Scientist: The target is a prophage protein from Serratia: MKPMQLIDAQCRIEQAQQILNLWLESCNDDTDQVERTMVCAMITLLDGVPESIRAFNNGTKKTYWGPCTDDN

The starting antibody Fv, numbered sequentially along each of its heavy (H:) and light (L:) chains, is: VH: QVQLVQSGAEVKKPGASVKVSCKASGYTFTDSDINWMRQAPGQGLEWMGWINAYYGTTTYADKFQGRVTFTLDTSISTAYMELSRLRSDDTAVYYCARIELVLGIPLPYLDIWGQGTLVTVSS VL: DVVMTQSPLSLPVTLGQPASISCRSSQSSLSSNPISLVHWYLQKPGQSPQLLIYLRKLRASGVPDRFSGSGSGTDFTLKISRVEAEDVGVYYCMQAPQGRLTFGQGTKLEIK

Predicted complex (target, then binder):
Amino acid sequence: MKPMQLIDAQCRIEQAQQILNLWLESCNDDTDQVERTMVCAMITLLDGVPESIRAFNNGTKKTYWGPCTDDN
Amino acid sequence: QVQLVQSGAEVKKPGASVKVSCKASGYTFTDSDINWMRQAPGQGLEWMGWINAYYGTTTYADKFQGRVTFTLDTSISTAYMELSRLRSDDTAVYYCARIELVLGIPLPYLDIWGQGTLVTVSS
Amino acid sequence: DVVMTQSPLSLPVTLGQPASISCRSSQSSLSSNPISLVHWYLQKPGQSPQLLIYLRKLRASGVPDRFSGSGSGTDFTLKISRVEAEDVGVYYCMQAPQGRLTFGQGTKLEIK
Repeated sequence: MKPMQLIDAQCRIEQAQQILNLWLESCNDDTDQVERTMVCAMITLLDGVPESIRAFNNGTKKTYWGPCTDDN
Repeated sequence: QVQLVQSGAEVKKPGASVKVSCKASGYTFTDSDINWMRQAPGQGLEWMGWINAYYGTTTYADKFQGRVTFTLDTSISTAYMELSRLRSDDTAVYYCARIELVLGIPLPYLDIWGQGTLVTVSS
Repeated sequence: DVVMTQSPLSLPVTLGQPASISCRSSQSSLSSNPISLVHWYLQKPGQSPQLLIYLRKLRASGVPDRFSGSGSGTDFTLKISRVEAEDVGVYYCMQAPQGRLTFGQGTKLEIK
């Protein structure tokens, strides 16, 4: 079984962070406290992880693929 | 009621050590990181580090590495901060404050603060 | 090493008028992260700091709705729509990148 490449892992985490940001933007004073707490916990869980992966990639070697960006 | 209650004011001479206590009540103590800050007279807040109340693992701010030690007594829901080799510029109010853990995940803000402990370092 | 820079450092305000406090983070990786978060604390005279705004925009329990937070990237703002006498104190912004807390210098709000 072949493990996922680090650039693909980085991209998945960045995509999850975008979903969480949209979720946070929908929160307001009426949002349930449990929901706010879960959004906060997930944001915290993923914080800094793409940056650490990116730093590791830059410190080891050029990957065959570019950064997680839209290729358009 | 969730609260953090700190030990009373202390007066110390240069070169001594001080140990400030922070007793938690109204929540499960091991579901927290206890952070320590200080505030010199007329100055802003300065983060010193934290201790995880479940594992006892610590992170110290670089400025305080080597001089500060965080410890726990979980049987009485209490965290301690010990600062050694005191200097006059260590005169400050020292605060503990809670970062709540949810499923072991730290929420990235301090929700409950202790009342503060004045430490005065003078000859 | 992240630095939080607040502006202004001193804010005299007439009662009933709006106030605005800015906070800028030096963390460049935060500017590319869609989840750039700041938290705001108020330290009233003679008291401990207390949480005012968390996660950039959410009010802590008991905080009146005249307080609001906003921002994106590295630039964040706390606004008070109508300043009241009880709002006097020092306001701090804070971030906790990878669990290391960094505070702004503080903004002292006074009634002039």

Colleague: All structures and binding effects here are inferred by computation, not observed in experiments.

Scientist: What happens to binding in the H:I105V/H:P108S variant?

Colleague: It likely goes up. In CDR-H3, the smaller valine keeps target A41 and L45 but gives up T44, while serine only grazes target C40, where proline was packed. H:V102 and L:P34 also lose some packing, so the contacts don't explain the gain. Both mutations carry forward into the reference, our best design so far.

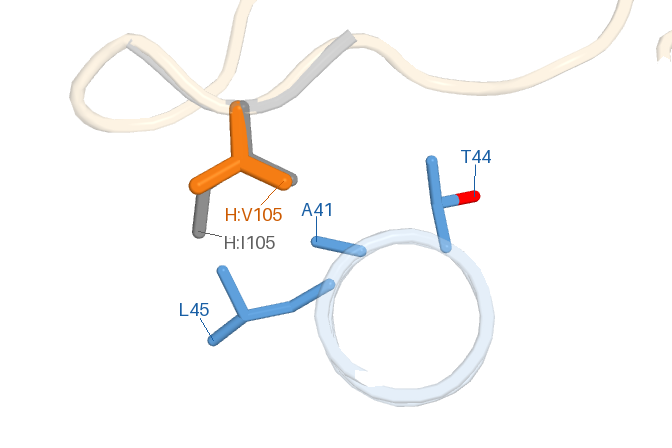
H:I105V beside target A41, T44 and L45, with the old side chain gray, the new one orange and target residues blue. Each close-up shows one of several predicted models, with close polar atoms joined by dashes; the text follows the consensus of the predictions, so the two can differ.

Scientist: Before I put L:K57D/L:L58K on the order sheet, does it hurt binding?

Colleague: Yes, predicted binding suffers badly. In CDR-L2, L:K57 hydrogen-bonds to the backbone of target L24, E25 and C27, whereas aspartate makes no lasting contact. Lysine can donate to backbone carbonyls, which a short, negative side chain is ill suited to do. Next door, L:K58 keeps target R36 but loses leucine's contacts with C27 and N28.

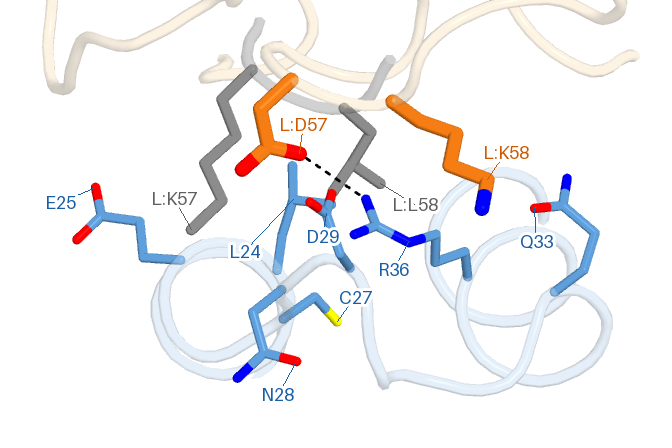
L:K57D/L:L58K with target L24, E25, C27, N28 and R36.

Scientist: Hypothetically, would H:Y109G/L:S32T make binding worse or better?

Colleague: Much worse, by prediction. Glycine removes the CDR-H3 ring that rests on target C40, and H:L107 slips off C40 too. In CDR-L1, threonine gains packing on target E14 and a backbone hydrogen bond to E51, but these apparently cannot compensate.

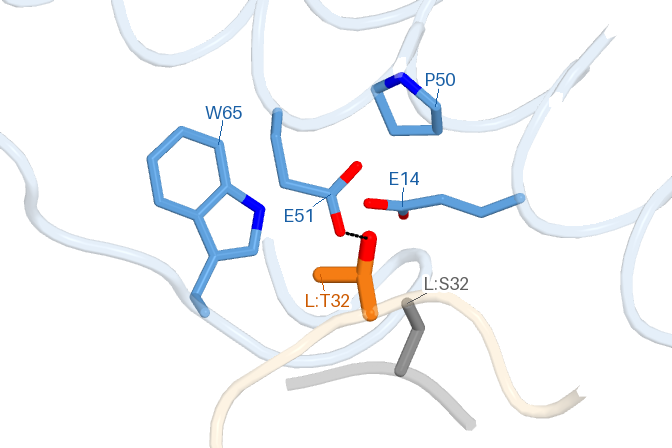
L:S32T near target E14 and E51.

Scientist: What happens with H:V105G/L:S31N?

Colleague: Binding likely drops sharply. Glycine cannot cover target A41 and L45 as valine does, and the CDR-L1 asparagine only brushes target E51. The binder shifts, H:P106 loses its backbone hydrogen bond to target T44, and H:L107 leaves T37 and A41. A nonpolar side chain at H:105 may help seat the whole loop.

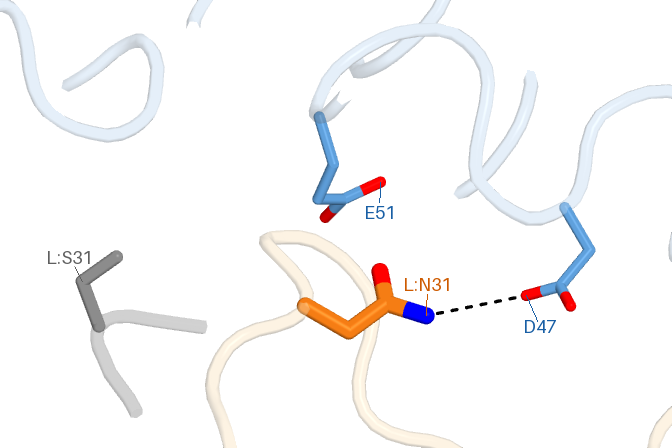
L:S31N near target D47 and E51, with the old binder overlaid on the new pose.

Scientist: Before I order H:Y109I/L:S29P, does it hurt binding?

Colleague: Yes, binding is expected to suffer. Isoleucine fails to keep tyrosine's contact with target C40, and hydrogen bonds from H:P106 to target T44 and L:Y54 to target R36 disappear. Neither residue at L:29 steadily touches the target, though proline could constrain CDR-L1. Being hydrophobic may not be enough at H:109.

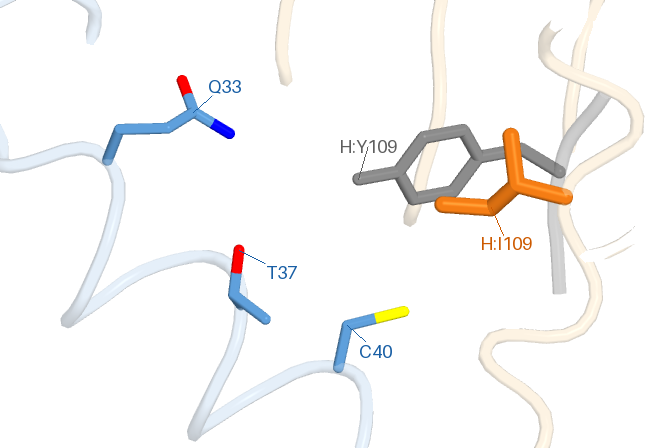
H:Y109I with target Q33, T37 and C40.

Scientist: Would H:Y109N/L:L37M make this a worse binder or a better one?

Colleague: Far worse, as modelled. In the reference, H:Y109 meets target C40 and L:L37, in CDR-L1, meets target I43. With a small polar amide and a flexible methionine in their places, the complex cannot be modelled reliably, so there are no new contacts to interpret.

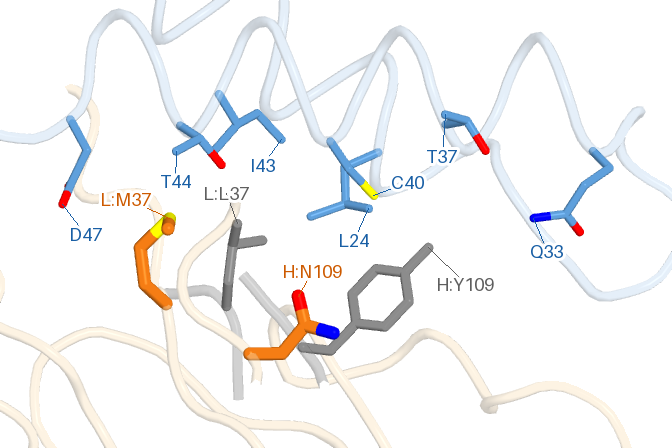
H:Y109N/L:L37M with target residues including C40 and I43.

Scientist: How does binding respond to H:Y109L/L:R56I?

Colleague: It likely falls a long way. Leucine only skims target C40. In CDR-L2, L:R56 provides a hydrogen bond to target N21 and a salt bridge to E25, and isoleucine's side chain can form neither. Both losses plausibly matter, but this step cannot separate them.

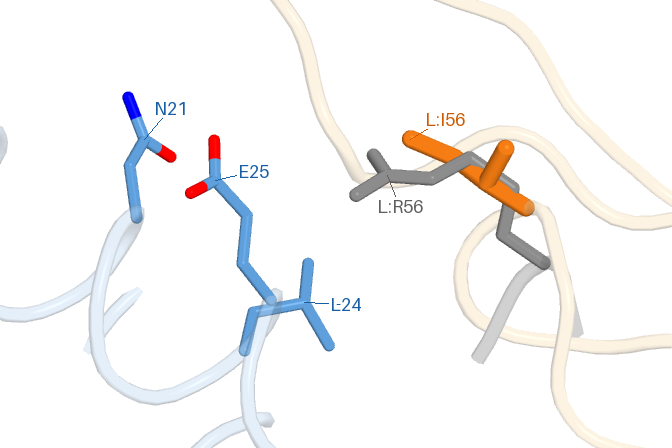
L:R56I with target N21, L24 and E25.

Scientist: If I order L:S31K/L:R56K, am I hurting binding?

Colleague: No, it's predicted to be essentially neutral, and the reference stays. L:K56 keeps the salt bridge to target E25 but drops the hydrogen bond to N21. L:K31 reaches target E51, which serine does not, and L:N33 gains contacts as L:I35 loses some. Positive charge may be the main requirement at L:56, although gains elsewhere could mask a cost.

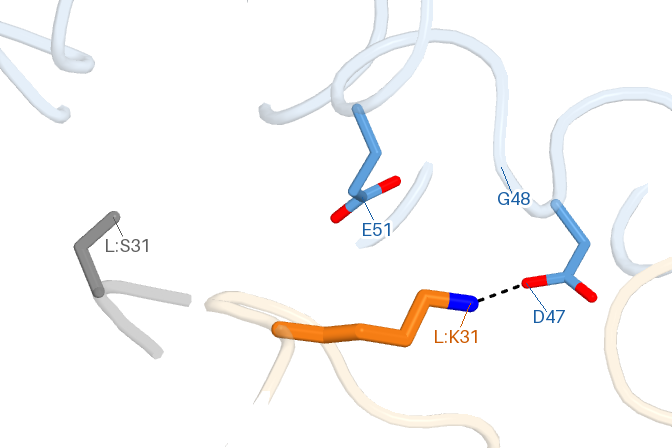
L:S31K near target D47, G48 and E51, with the old binder overlaid on the new pose.

Scientist: Hypothetically, is H:L107Q/L:N33D worse or better?

Colleague: Worse, the prediction says. In CDR-H3, H:L107 lies across target T37, C40 and A41. Polar glutamine hydrogen-bonds to T44 instead, the binder shifts, and H:Y109 loses target C40. Meanwhile L:33, previously without a steady contact, puts a negative charge in CDR-L1 near target D47, which probably repels it.

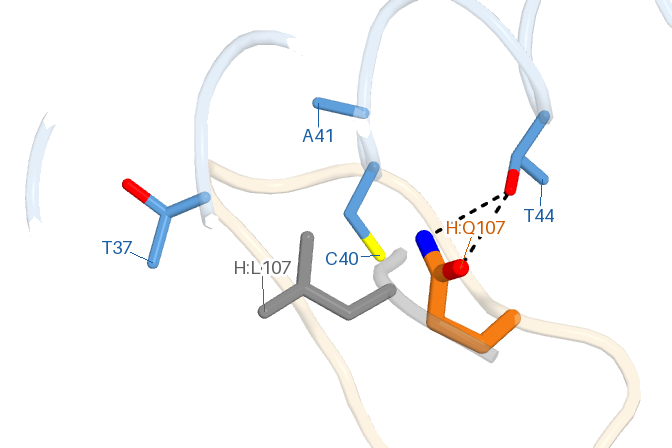
H:L107Q with target T37, C40, A41 and T44.

Scientist: What happens to binding with H:L107S/L:S31N?

Colleague: It likely goes down. Serine is too small to fill leucine's place and only brushes target C40 and T44. L:N31 now hydrogen-bonds to and packs against target E14, but that new contact seems insufficient to offset the lost nonpolar packing.

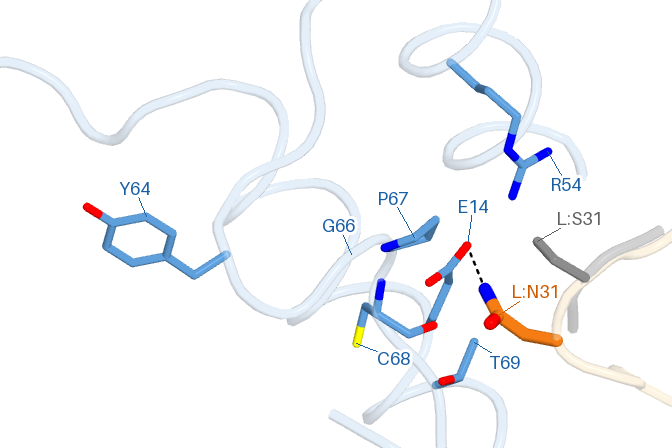
L:S31N with target residues including E14, R54 and Y64.

Scientist: Before H:L107H/L:L55S goes on the order sheet, does it hurt?

Colleague: Yes, computed binding weakens. Histidine retains only target T37 from leucine's patch. In CDR-L2, L:L55 sits against target L24 and C40, which serine scarcely reaches. H:Y109 also comes off C40, so the cost may come from both chains loosening around that residue.

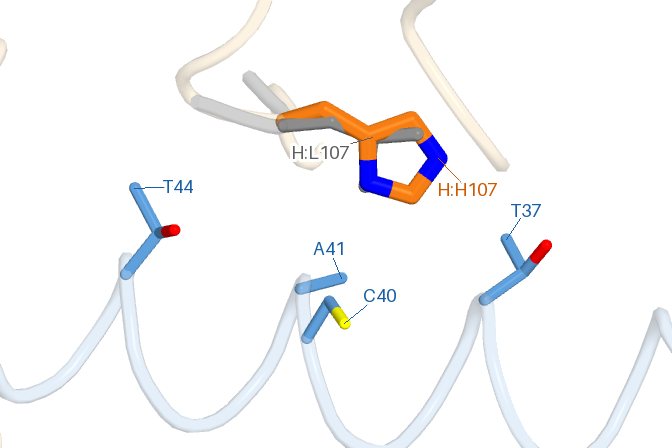
H:L107H with target T37, C40, A41 and T44.

Scientist: Would H:E100D/H:S108G leave binding worse or better?

Colleague: Worse, in the model. Neither acid at H:100 holds a target contact, and glycine removes only serine's faint touch on target C40 and T44. L:K57 also loses packing on target E25. These changes explain little, though the mutations might alter the shape or flexibility of CDR-H3.

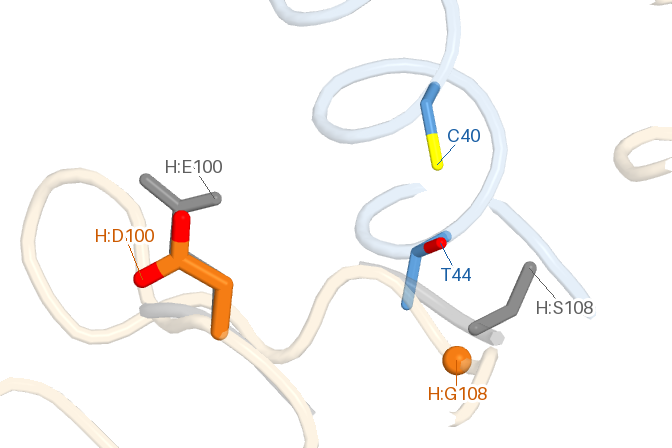
H:E100D/H:S108G with target C40 and T44.

Scientist: What does L:L37F/L:L58V do to binding?

Colleague: It likely lowers it. Phenylalanine keeps target I43 and adds L24, but the shorter valine holds only R36, losing C27 and N28. L:K57 also loses its hydrogen bond to the backbone of target L24. Leucine's reach at L:58 may matter, although the bulkier ring could share the blame.

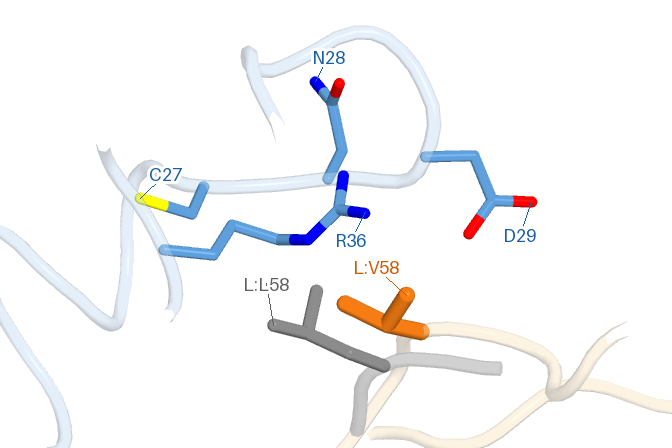
L:L58V with target C27, N28, D29 and R36.

Scientist: Before I order H:V102S/H:L107R, tell me: does binding suffer?

Colleague: Yes, the predicted loss is large. At H:102 in CDR-H3, serine grazes target T37 much as valine does. Arginine keeps target C40 but loses T37 and A41, bringing a charge to a largely nonpolar patch. Like glutamine, serine and histidine, it seems a poor substitute for leucine.

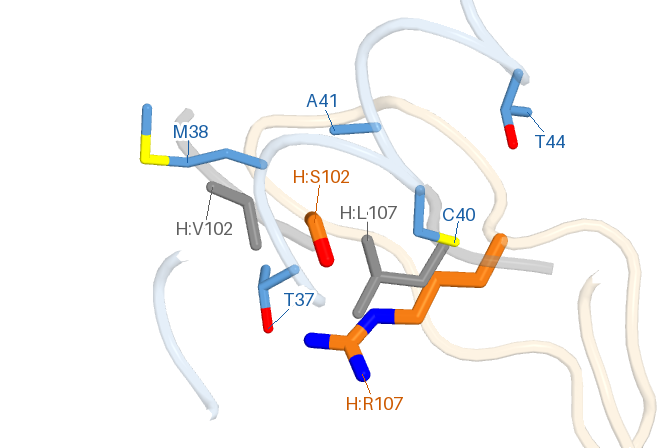
H:V102S/H:L107R with target T37, M38, C40, A41 and T44.

Scientist: Hypothetically, would L:N33D/L:K57R bind worse or better?

Colleague: Worse, as computed. Arginine preserves lysine's hydrogen bonds to the backbone of target L24, E25 and C27. L:D33 gains a backbone hydrogen bond to target E51 but again sits near D47. Charge repulsion is a reasonable suspect, though neither mutation is tested alone.

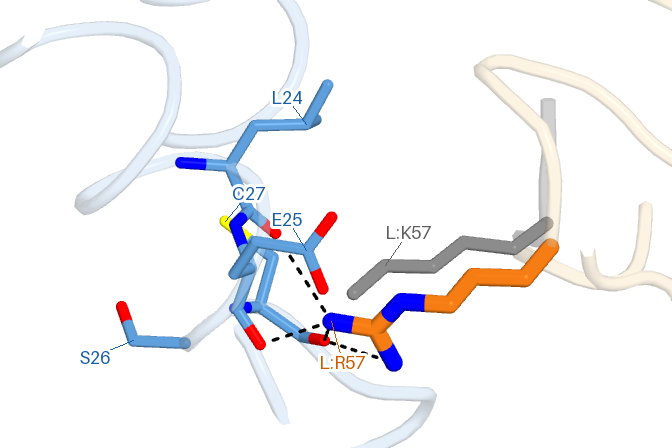
L:K57R with target L24, E25, S26 and C27.

Scientist: What happens to binding in the H:V102F/L:P97S variant?

Colleague: It likely goes up. Where valine hardly reaches target T37, phenylalanine packs against both T37 and M38. In CDR-L3, serine brushes target D47 just as proline does, while CDR-L1 contacts rearrange, with L:S36 replacing L:I35 on target I43. The ring's added nonpolar contact is a plausible explanation, but its effect isn't isolated. Both mutations join the reference.

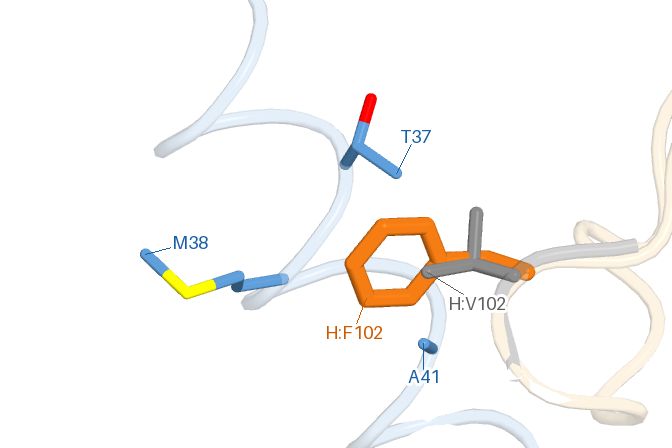
H:V102F with target T37, M38 and A41.

Scientist: Before I add L:Y54W/L:K57N to the order, does it hurt binding?

Colleague: Yes, it's predicted to be far weaker than the new reference. At framework position L:54, tryptophan packs against target R36 and C40, where tyrosine only skims Q33 and R36. But the short, neutral asparagine loses lysine's hydrogen bonds to the target backbone, and the salt bridge from L:R56 to target E25 goes too. The extra packing apparently cannot replace that network.

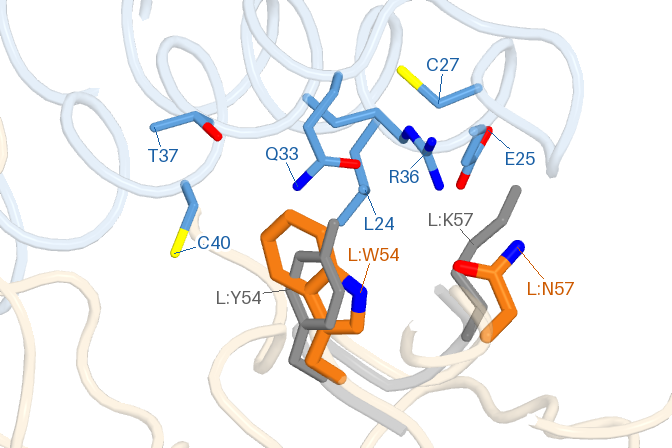
L:Y54W/L:K57N with target L24, E25, C27, R36 and C40.

Scientist: Which design comes out best overall?

Colleague: The one carrying H:V102F/H:I105V/H:P108S/L:P97S. It is predicted to bind far better than the start, with moderate confidence in the modelled interface. Its sequence is: VH: QVQLVQSGAEVKKPGASVKVSCKASGYTFTDSDINWMRQAPGQGLEWMGWINAYYGTTTYADKFQGRVTFTLDTSISTAYMELSRLRSDDTAVYYCARIELFLGVPLSYLDIWGQGTLVTVSS VL: DVVMTQSPLSLPVTLGQPASISCRSSQSSLSSNPISLVHWYLQKPGQSPQLLIYLRKLRASGVPDRFSGSGSGTDFTLKISRVEAEDVGVYYCMQASQGRLTFGQGTKLEIK

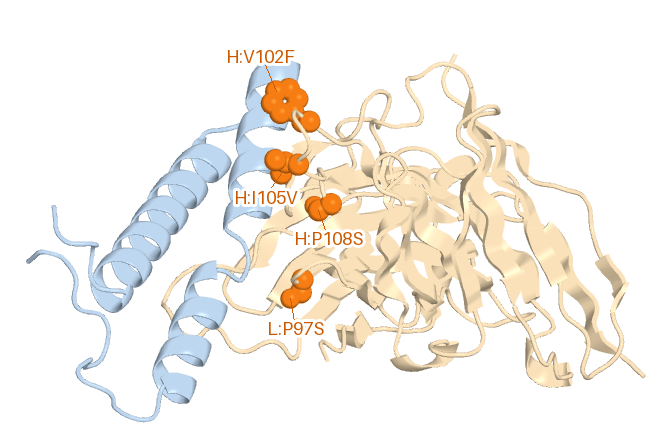
The whole final complex, with the target pale blue, the binder pale orange and side chains that differ from the start as orange spheres.

Scientist: So what does this target want from a binder?

Colleague: The predictions favor nonpolar CDR-H3 side chains along the target helix from T37 to L45. That means phenylalanine at H:102 against T37 and M38, valine at H:105 against A41, T44 and L45, leucine at H:107 across T37, C40 and A41, and tyrosine at H:109 on C40. H:P106 adds a backbone hydrogen bond to target T44.

In CDR-L2, they favor leucines at L:55 and L:58 around target L24, alongside long, positive side chains. Arginine or lysine at L:56 pairs with target E25, L:K57 bonds to the backbone of target L24, E25 and C27, and L:R59 pairs with target D29.

Because mutations come in pairs, each positional preference is an inference. Still, the predictions argue against removing the ring at H:109, putting glycine at H:105, making H:107 polar or charged, shrinking the CDR-L2 leucines, losing the positive charge at L:56 or L:57, or placing an acid at L:33 beside target D47. New contacts elsewhere generally fail to make up for such changes.